Designing a minibinder against a GNAT family acetyltransferase

An arginine on a beta strand marks this site on a GNAT family acetyltransferase from Micrococcaceae. Near it lie a leucine, a phenylalanine and a loop made mostly of glycine and alanine. All structures and binding effects described here come from computation, and none has been measured in a laboratory.

Target sequence: MTGSPIAADRDGIRYLSGAIAAADDVRALYDAVGWSAYTEDMDTLMGGLQGSATVVTAFDGGRLVGLARVVSDGHTIAYLQDILVDPGHQRRGIASELLRRVFARFGHVRQHVLLTDTEERQRAFYEAHGFRESRDVEGDELRAFVRVQSRDG

Starting minibinder, 91 residues: DEEELVALLAAALNAFEAAVGASDVEELEDLLRKMKDAMVDYLVQLEEYMDENGVSDATQRRRLQAVQKPFEEVLDVIKERIEEAKEEAEQ

The two are predicted to dock like this:
């Protein structure tokens, strides 16, 4: 079959919304993207995943290659805390599919919110999916305030 | 559904038996990979089935995790055998 580029011939990036991967697979994924600060305390990370309203995982065969999670009250706000894709699987549409799936059941929720780093690539990604920076929201400009506990003084 | 779950359980038991008897690291790693592949495939099919039948998200989560847990326990045994086999190969 000579299909469309990349996505049509992807065998088997499979997505799950109800199952959370084993701790060692989660550790491997977070470490592979360079988020090892999160894996220093796996109990906290796994507790966060278990407490999230939705966790979507992406698998290539049995290998965990992507994850996104949303924290929400189910009614008024949905906060995207993590979205990550294994470096060897990037540029295959996995992050876009994770984002779509992780917010799929929150279409009735008014606020969809996230924080990300300052790389232009991140800005372009989220703007392509309908997000705007808080001060760019027409008619409803907002400020974000952040307090970082525990580490740096 | 039931026939697919039974097939997955049989595959898990076969993989467990093979892991207990195997000493070759490469063979054990192949068994681990095949079992993980089968588990993910089954979970995806089960989730699709539940979606098609209107099962609530909360119930889907519980059922998927209940199926996943015993298979992850078998995978843990295989991982332990892999570590034992690697130690034996270093001697």

Initially, binder helix 2 lays Val40, Leu43 and Val44 over the target's Arg14, Leu16 and Phe59, while helix 3 follows the target loop that begins at Gly18. Every substitution is in the binder. Each mutant is made from, and compared with, the working design, meaning the best design so far.

Mutant 1. What does Asp41Met/Gln68Ile/Lys79Thr do to the starting design? Result: It scores far below it. The original side chains form salt bridges with target Arg14 and Asp24 and a hydrogen bond to the backbone of target Ile20. The mutant cannot be placed reliably on the target, so its contacts are unknown, and removing these polar groups together is only a possible cause.

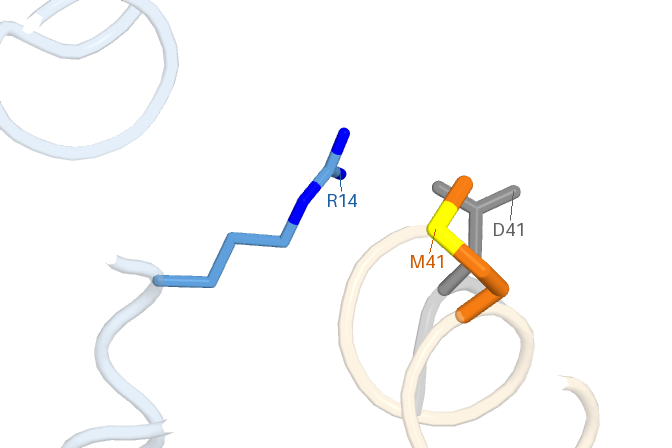
Asp41Met, with the old side chain in gray, the new one in orange and target Arg14 in blue. The close-ups each come from a single predicted structure, whose polar contacts are dashed; the text counts only contacts that most of the models share.

Mutant 2. How does Asp41Gly/Glu72Val fare? Result: It scores about level and is not kept. Glycine gives up the salt bridge to target Arg14, and Val72 loses a glancing contact with target Ala22. Binder Asp37, however, leaves the backbone of target Gly62 and pairs with Arg14, which may compensate.

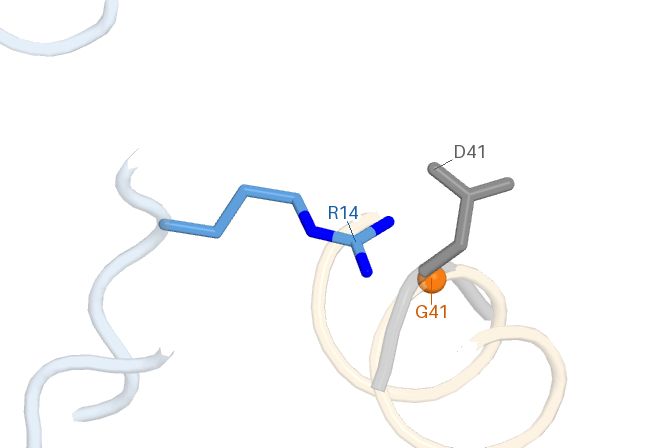
Asp41Gly beside target Arg14.

Mutant 3. What follows from Arg61Val/Glu72Arg? Result: The pair is predicted to destabilize the complex greatly. Binder Arg61 rests against target Gly18 and hydrogen-bonds to the backbone of target Ser52, whereas valine only grazes Gly18. A new bond from Arg72 to the backbone of target Ile20 does not rescue the mutant, and neither substitution can be blamed alone.

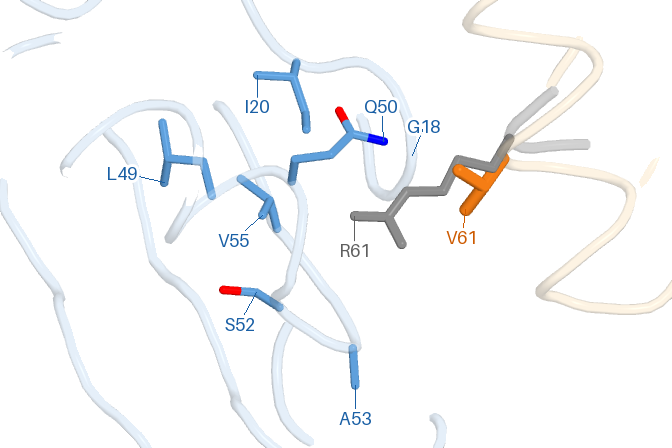
Arg61Val among target residues including Gly18, Gln50 and Ser52.

Mutant 4. What does Arg61Ser do alone? Result: Predicted affinity is essentially unchanged, and arginine stays. Serine loses the bond to target Ser52 but makes one to the backbone of target Gly18. This suggests that a hydrogen bond to the target backbone matters more here than length or positive charge.

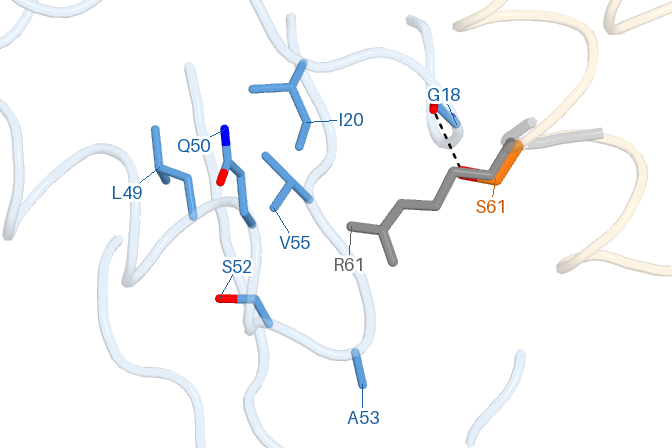
Arg61Ser with target Gly18, Ser52 and their neighbours.

Mutant 5. How does Glu47His/Arg61Met compare? Result: It underperforms by a wide margin in silico. Binder Glu47 lies against target Leu16 and Ser17 and bonds to the backbone of Ser17 and Gly18, while histidine merely touches Ser17. Methionine still covers Gly18 but makes no bond to target Ser52. Losing backbone hydrogen bonds from both helices probably accounts for the drop.

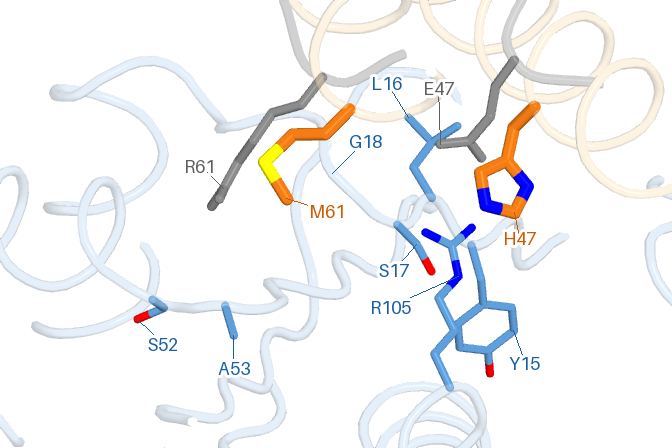
Glu47His/Arg61Met near target Leu16, Ser17, Gly18 and Ser52.

Mutant 6. What is the effect of Glu47Gln/Gln65Glu/Lys79Val? Result: It is expected to reduce affinity. Gln47 bonds to the backbone of target Tyr15 and Ser17, Glu65 loses faint contacts with target Ile20 and Gln50, and Val79 gives up the salt bridge to target Asp24. Binder Lys36 and Leu64 also lose their packing against target Gly62 and Gly18, respectively. This mutant alone cannot show which change is costly.

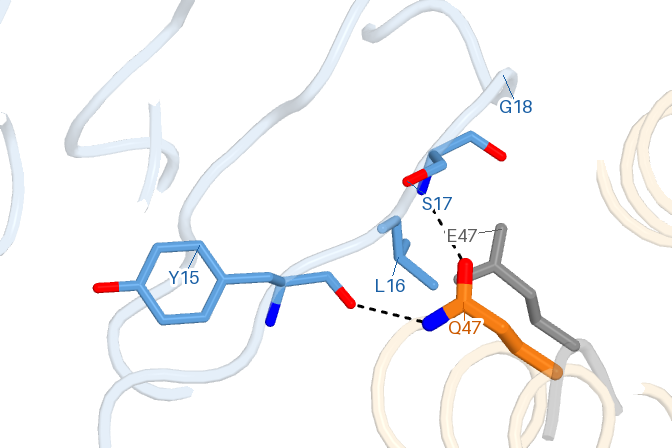
Glu47Gln alongside target Tyr15, Leu16, Ser17 and Gly18.

Mutant 7. What happens with Gln68Leu/Glu72Met? Result: It scores below the working design. Leu68 meets target Ala19 and Met72 covers target Ala21 and Ala22, but the hydrogen bond from position 68 to the backbone of target Ile20 disappears. The added nonpolar contact may not repay leaving that backbone without its partner.

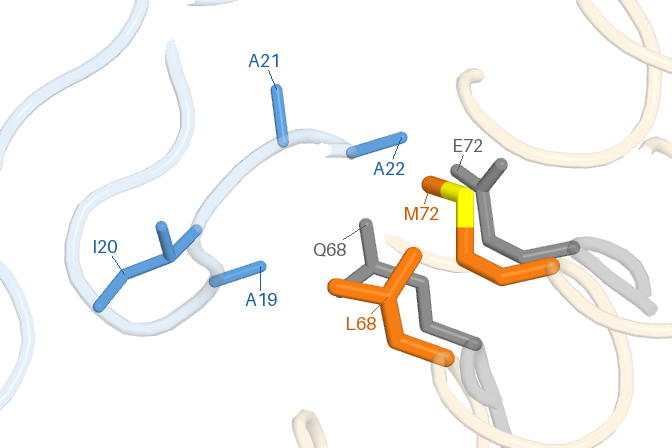
Gln68Leu/Glu72Met with target Ala19, Ile20, Ala21 and Ala22.

Mutant 8. How does Asp37Val/Ala38Ile fare? Result: It scores above the starting design and becomes the working design. Val37 stays against target Gly61 without aspartate's bond to the Gly62 backbone, and Ile38 has no lasting contact with the target. Elsewhere, binder Gln65 gains a hydrogen bond to target Gln50. A small shift in how the binder sits may be responsible, but the two substitutions cannot be separated.

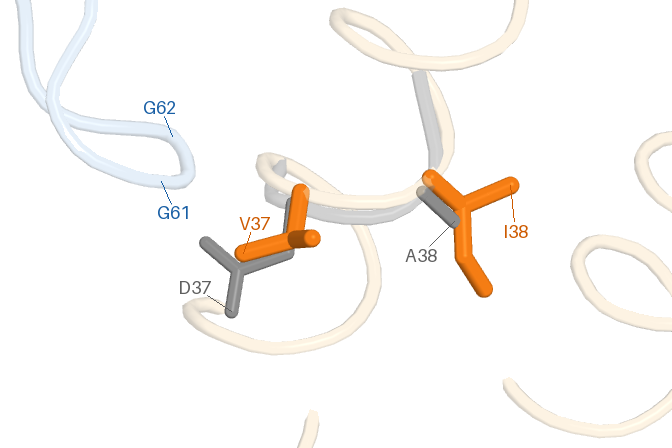
Asp37Val/Ala38Ile with target Gly61 and Gly62.

Mutant 9. What does Glu47Gln do alone? Result: It is predicted to stabilize the complex and is carried forward. Glutamine keeps the contact with target Leu16, and the backbone bonds move from target Ser17 and Gly18 to Tyr15 and Ser17. An amide both donates and accepts hydrogen bonds, which plausibly suits an exposed strand. Binder Gln65 now bonds to the Gly18 backbone, while binder Leu64 loses its contact there. In hindsight, the loss in mutant 6 probably reflects its other substitutions or its different background.

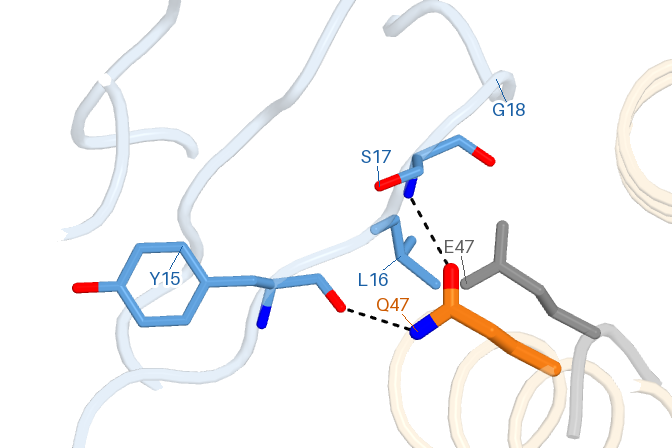
Glu47Gln beside the target segment from Tyr15 to Gly18.

Mutant 10. What follows from Val44Ala/Gln65Glu? Result: It is expected to reduce affinity sharply. Alanine still touches target Arg14 but no longer reaches Leu16. Glu65 loses glutamine's hydrogen bonds to target Gly18 and Gln50, perhaps because a carboxylate has no hydrogen to donate. Either loss, or both, could explain the outcome.

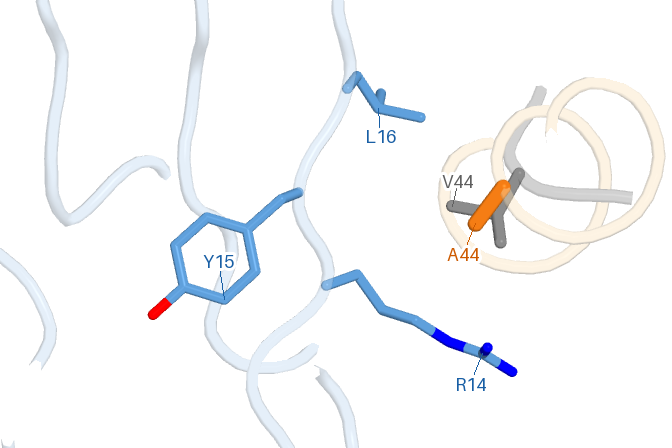
Val44Ala with target Arg14, Tyr15 and Leu16.

Mutant 11. How does Lys36Leu/Val44Ile compare? Result: It underperforms severely in silico, and no dependable bound arrangement emerges. Leucine cannot reproduce the salt bridge from binder Lys36 to target Asp25, and isoleucine adds bulk where valine fits against target Arg14 and Leu16. Without new contacts to inspect, both explanations remain conjecture.

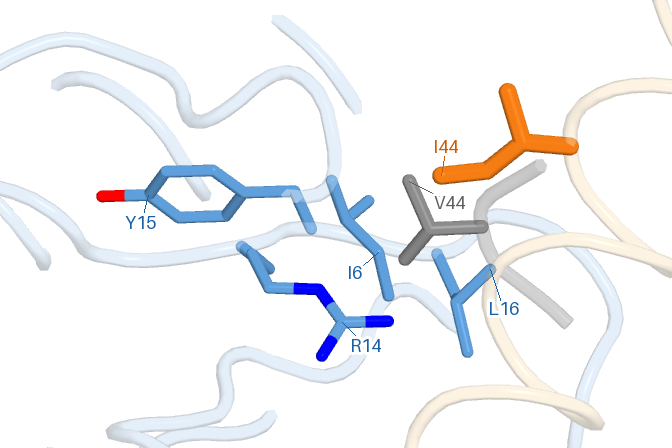
Val44Ile with target Ile6, Arg14, Tyr15 and Leu16.

Mutant 12. What is the effect of Gln68Glu? Result: It scores on a par with the working design and is set aside. The backbone hydrogen bond moves from target Ile20 to Ala21, and binder Glu72 gains packing and a backbone bond at target Ala22. The loop seems to accept either polar side chain at position 68.

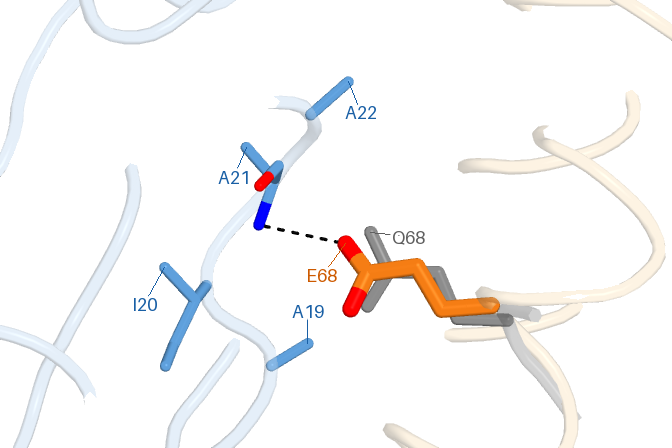
Gln68Glu beside the target loop from Ala19 to Ala22.

Mutant 13. What happens with Lys79Tyr? Result: Computed affinity hardly moves, and lysine stays. Tyrosine loses the salt bridge to target Asp24 and finds no stable partner in its place, so that bridge appears to contribute little.

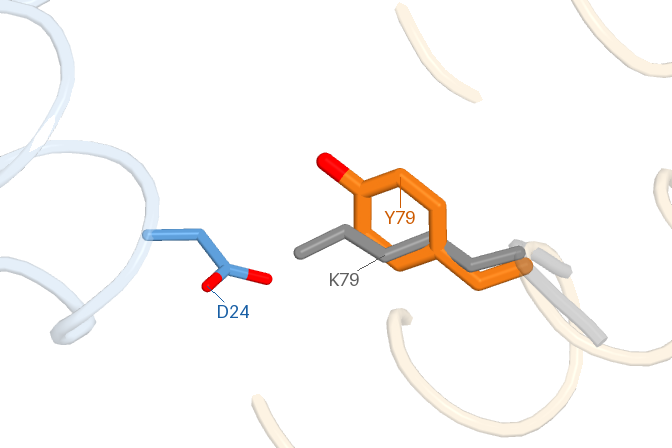
Lys79Tyr with target Asp24.

Mutant 14. How does Val37Leu fare? Result: It performs about equally in silico and is not adopted. Leucine keeps the contact with target Gly61 and reaches target Ile6, as does binder Leu8. Binder Val40 also meets target Gly62. These additional contacts bring no evident benefit.

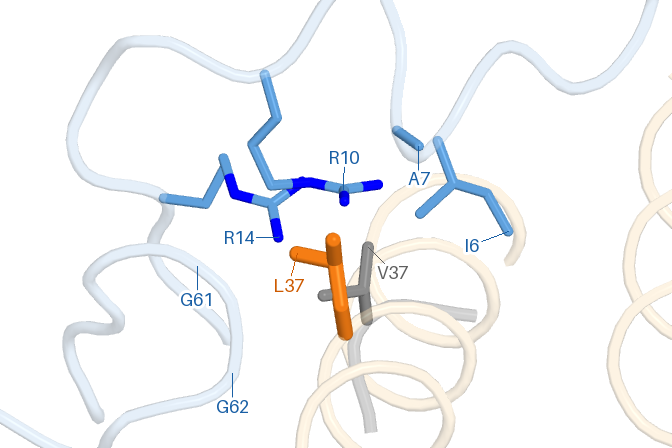
Val37Leu among target residues including Ile6, Gly61 and Gly62.

Mutant 15. What does Val37Phe/Gln65Ile do? Result: It is predicted to destabilize the complex markedly. Phenylalanine lies against target Gly61 as valine does, while isoleucine loses the hydrogen bonds to target Gly18 and Gln50. As in mutant 10, the contacts point toward position 65, although a cost from the bulky ring cannot be excluded.

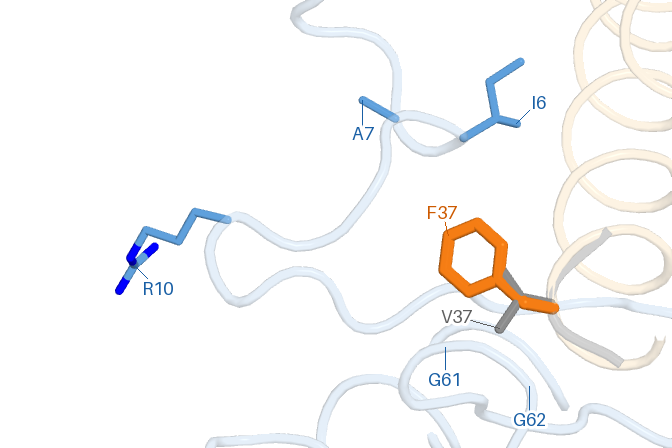
Val37Phe near target Ile6, Arg10, Gly61 and Gly62.

Mutant 16. What follows from Arg61Leu/Glu72Lys? Result: It scores far below the working design, in which Arg61 now bonds to the backbone of both target Gln50 and Ser52. Leucine retains only the packing against target Gly18, and Lys72 finds no steady partner. Binder Gln65 also loses its hydrogen bonds, suggesting that the damage spreads along helix 3.

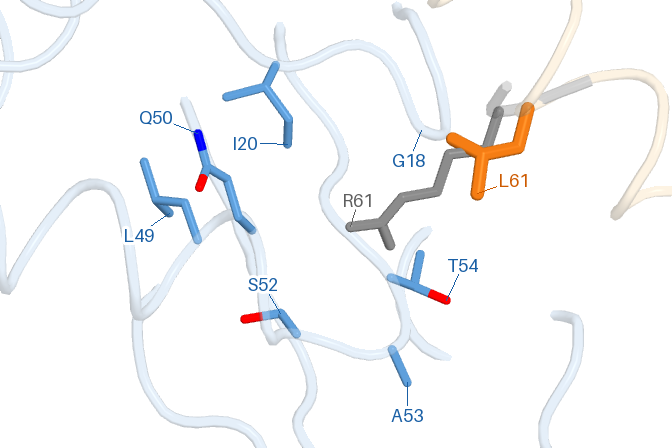
Arg61Leu with target Gly18, Gln50, Ser52 and nearby residues.

Mutant 17. How does Asp41Glu/Gln45Arg/Glu72Phe compare? Result: It is expected to enhance affinity and becomes the working design. Glu41 preserves the salt bridge to target Arg14, while Arg45 makes no persistent target contact. Phe72 covers target Ala21 and Ala22, whose methyl groups plausibly suit a nonpolar ring. Binder Val40 gains contact with Arg14, and binder Gln68 with target Ala19. Unlike in mutant 7, the bond to target Ile20 survives. No single substitution can be given the credit.

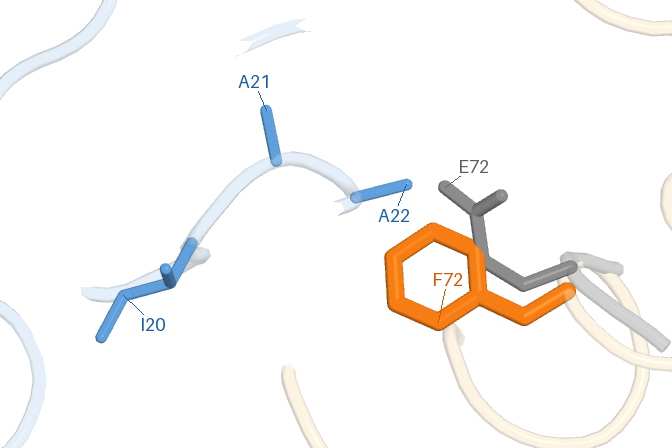
Glu72Phe with target Ile20, Ala21 and Ala22.

The best design overall is mutant 17, which carries Asp37Val/Ala38Ile/Asp41Glu/Gln45Arg/Glu47Gln/Glu72Phe. It scores far above the starting design, and its interface is predicted with confidence.

Final sequence: DEEELVALLAAALNAFEAAVGASDVEELEDLLRKMKVIMVEYLVRLQEYMDENGVSDATQRRRLQAVQKPFFEVLDVIKERIEEAKEEAEQ

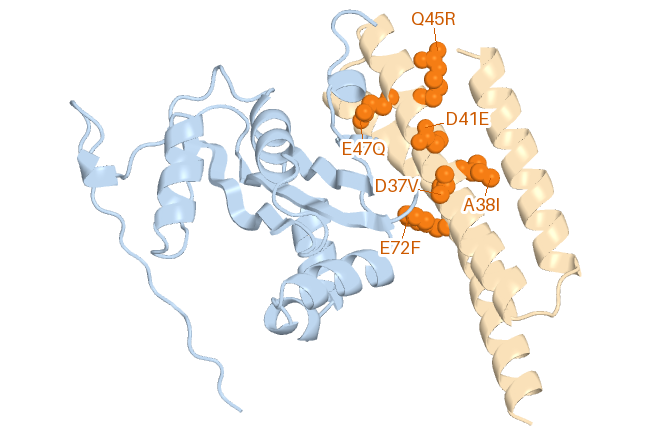
The whole final complex, with the target in pale blue, the binder in pale orange and side chains that differ from the start as orange spheres.

On binder helix 2, the predictions favor a nonpolar patch of Val40, Leu43 and Val44 over target Arg14, Leu16 and Phe59. Around it sit Lys36, paired with target Asp25, an acidic residue at position 41, paired with Arg14, and valine or leucine at position 37 against target Gly61. Glutamine at position 47, bonding to the target's strand backbone, is the only improvement traced to a single substitution.

On helix 3, the predictions favor side chains that hydrogen-bond to the target backbone: arginine or serine at position 61, glutamine at 65, and glutamine or glutamate at 68. Phenylalanine at 72 fits over the target's alanines in the best design, while the salt bridge from position 79 appears dispensable.

The predictions argue against nonpolar residues at binder positions 61, 65 and 68, glutamate at 65, histidine at 47, and replacing Lys36 or Val44, although all these warnings come from combined substitutions. Overall, they favor adding nonpolar contact only where the hydrogen bonds to the target's strand and the loop that follows it are preserved.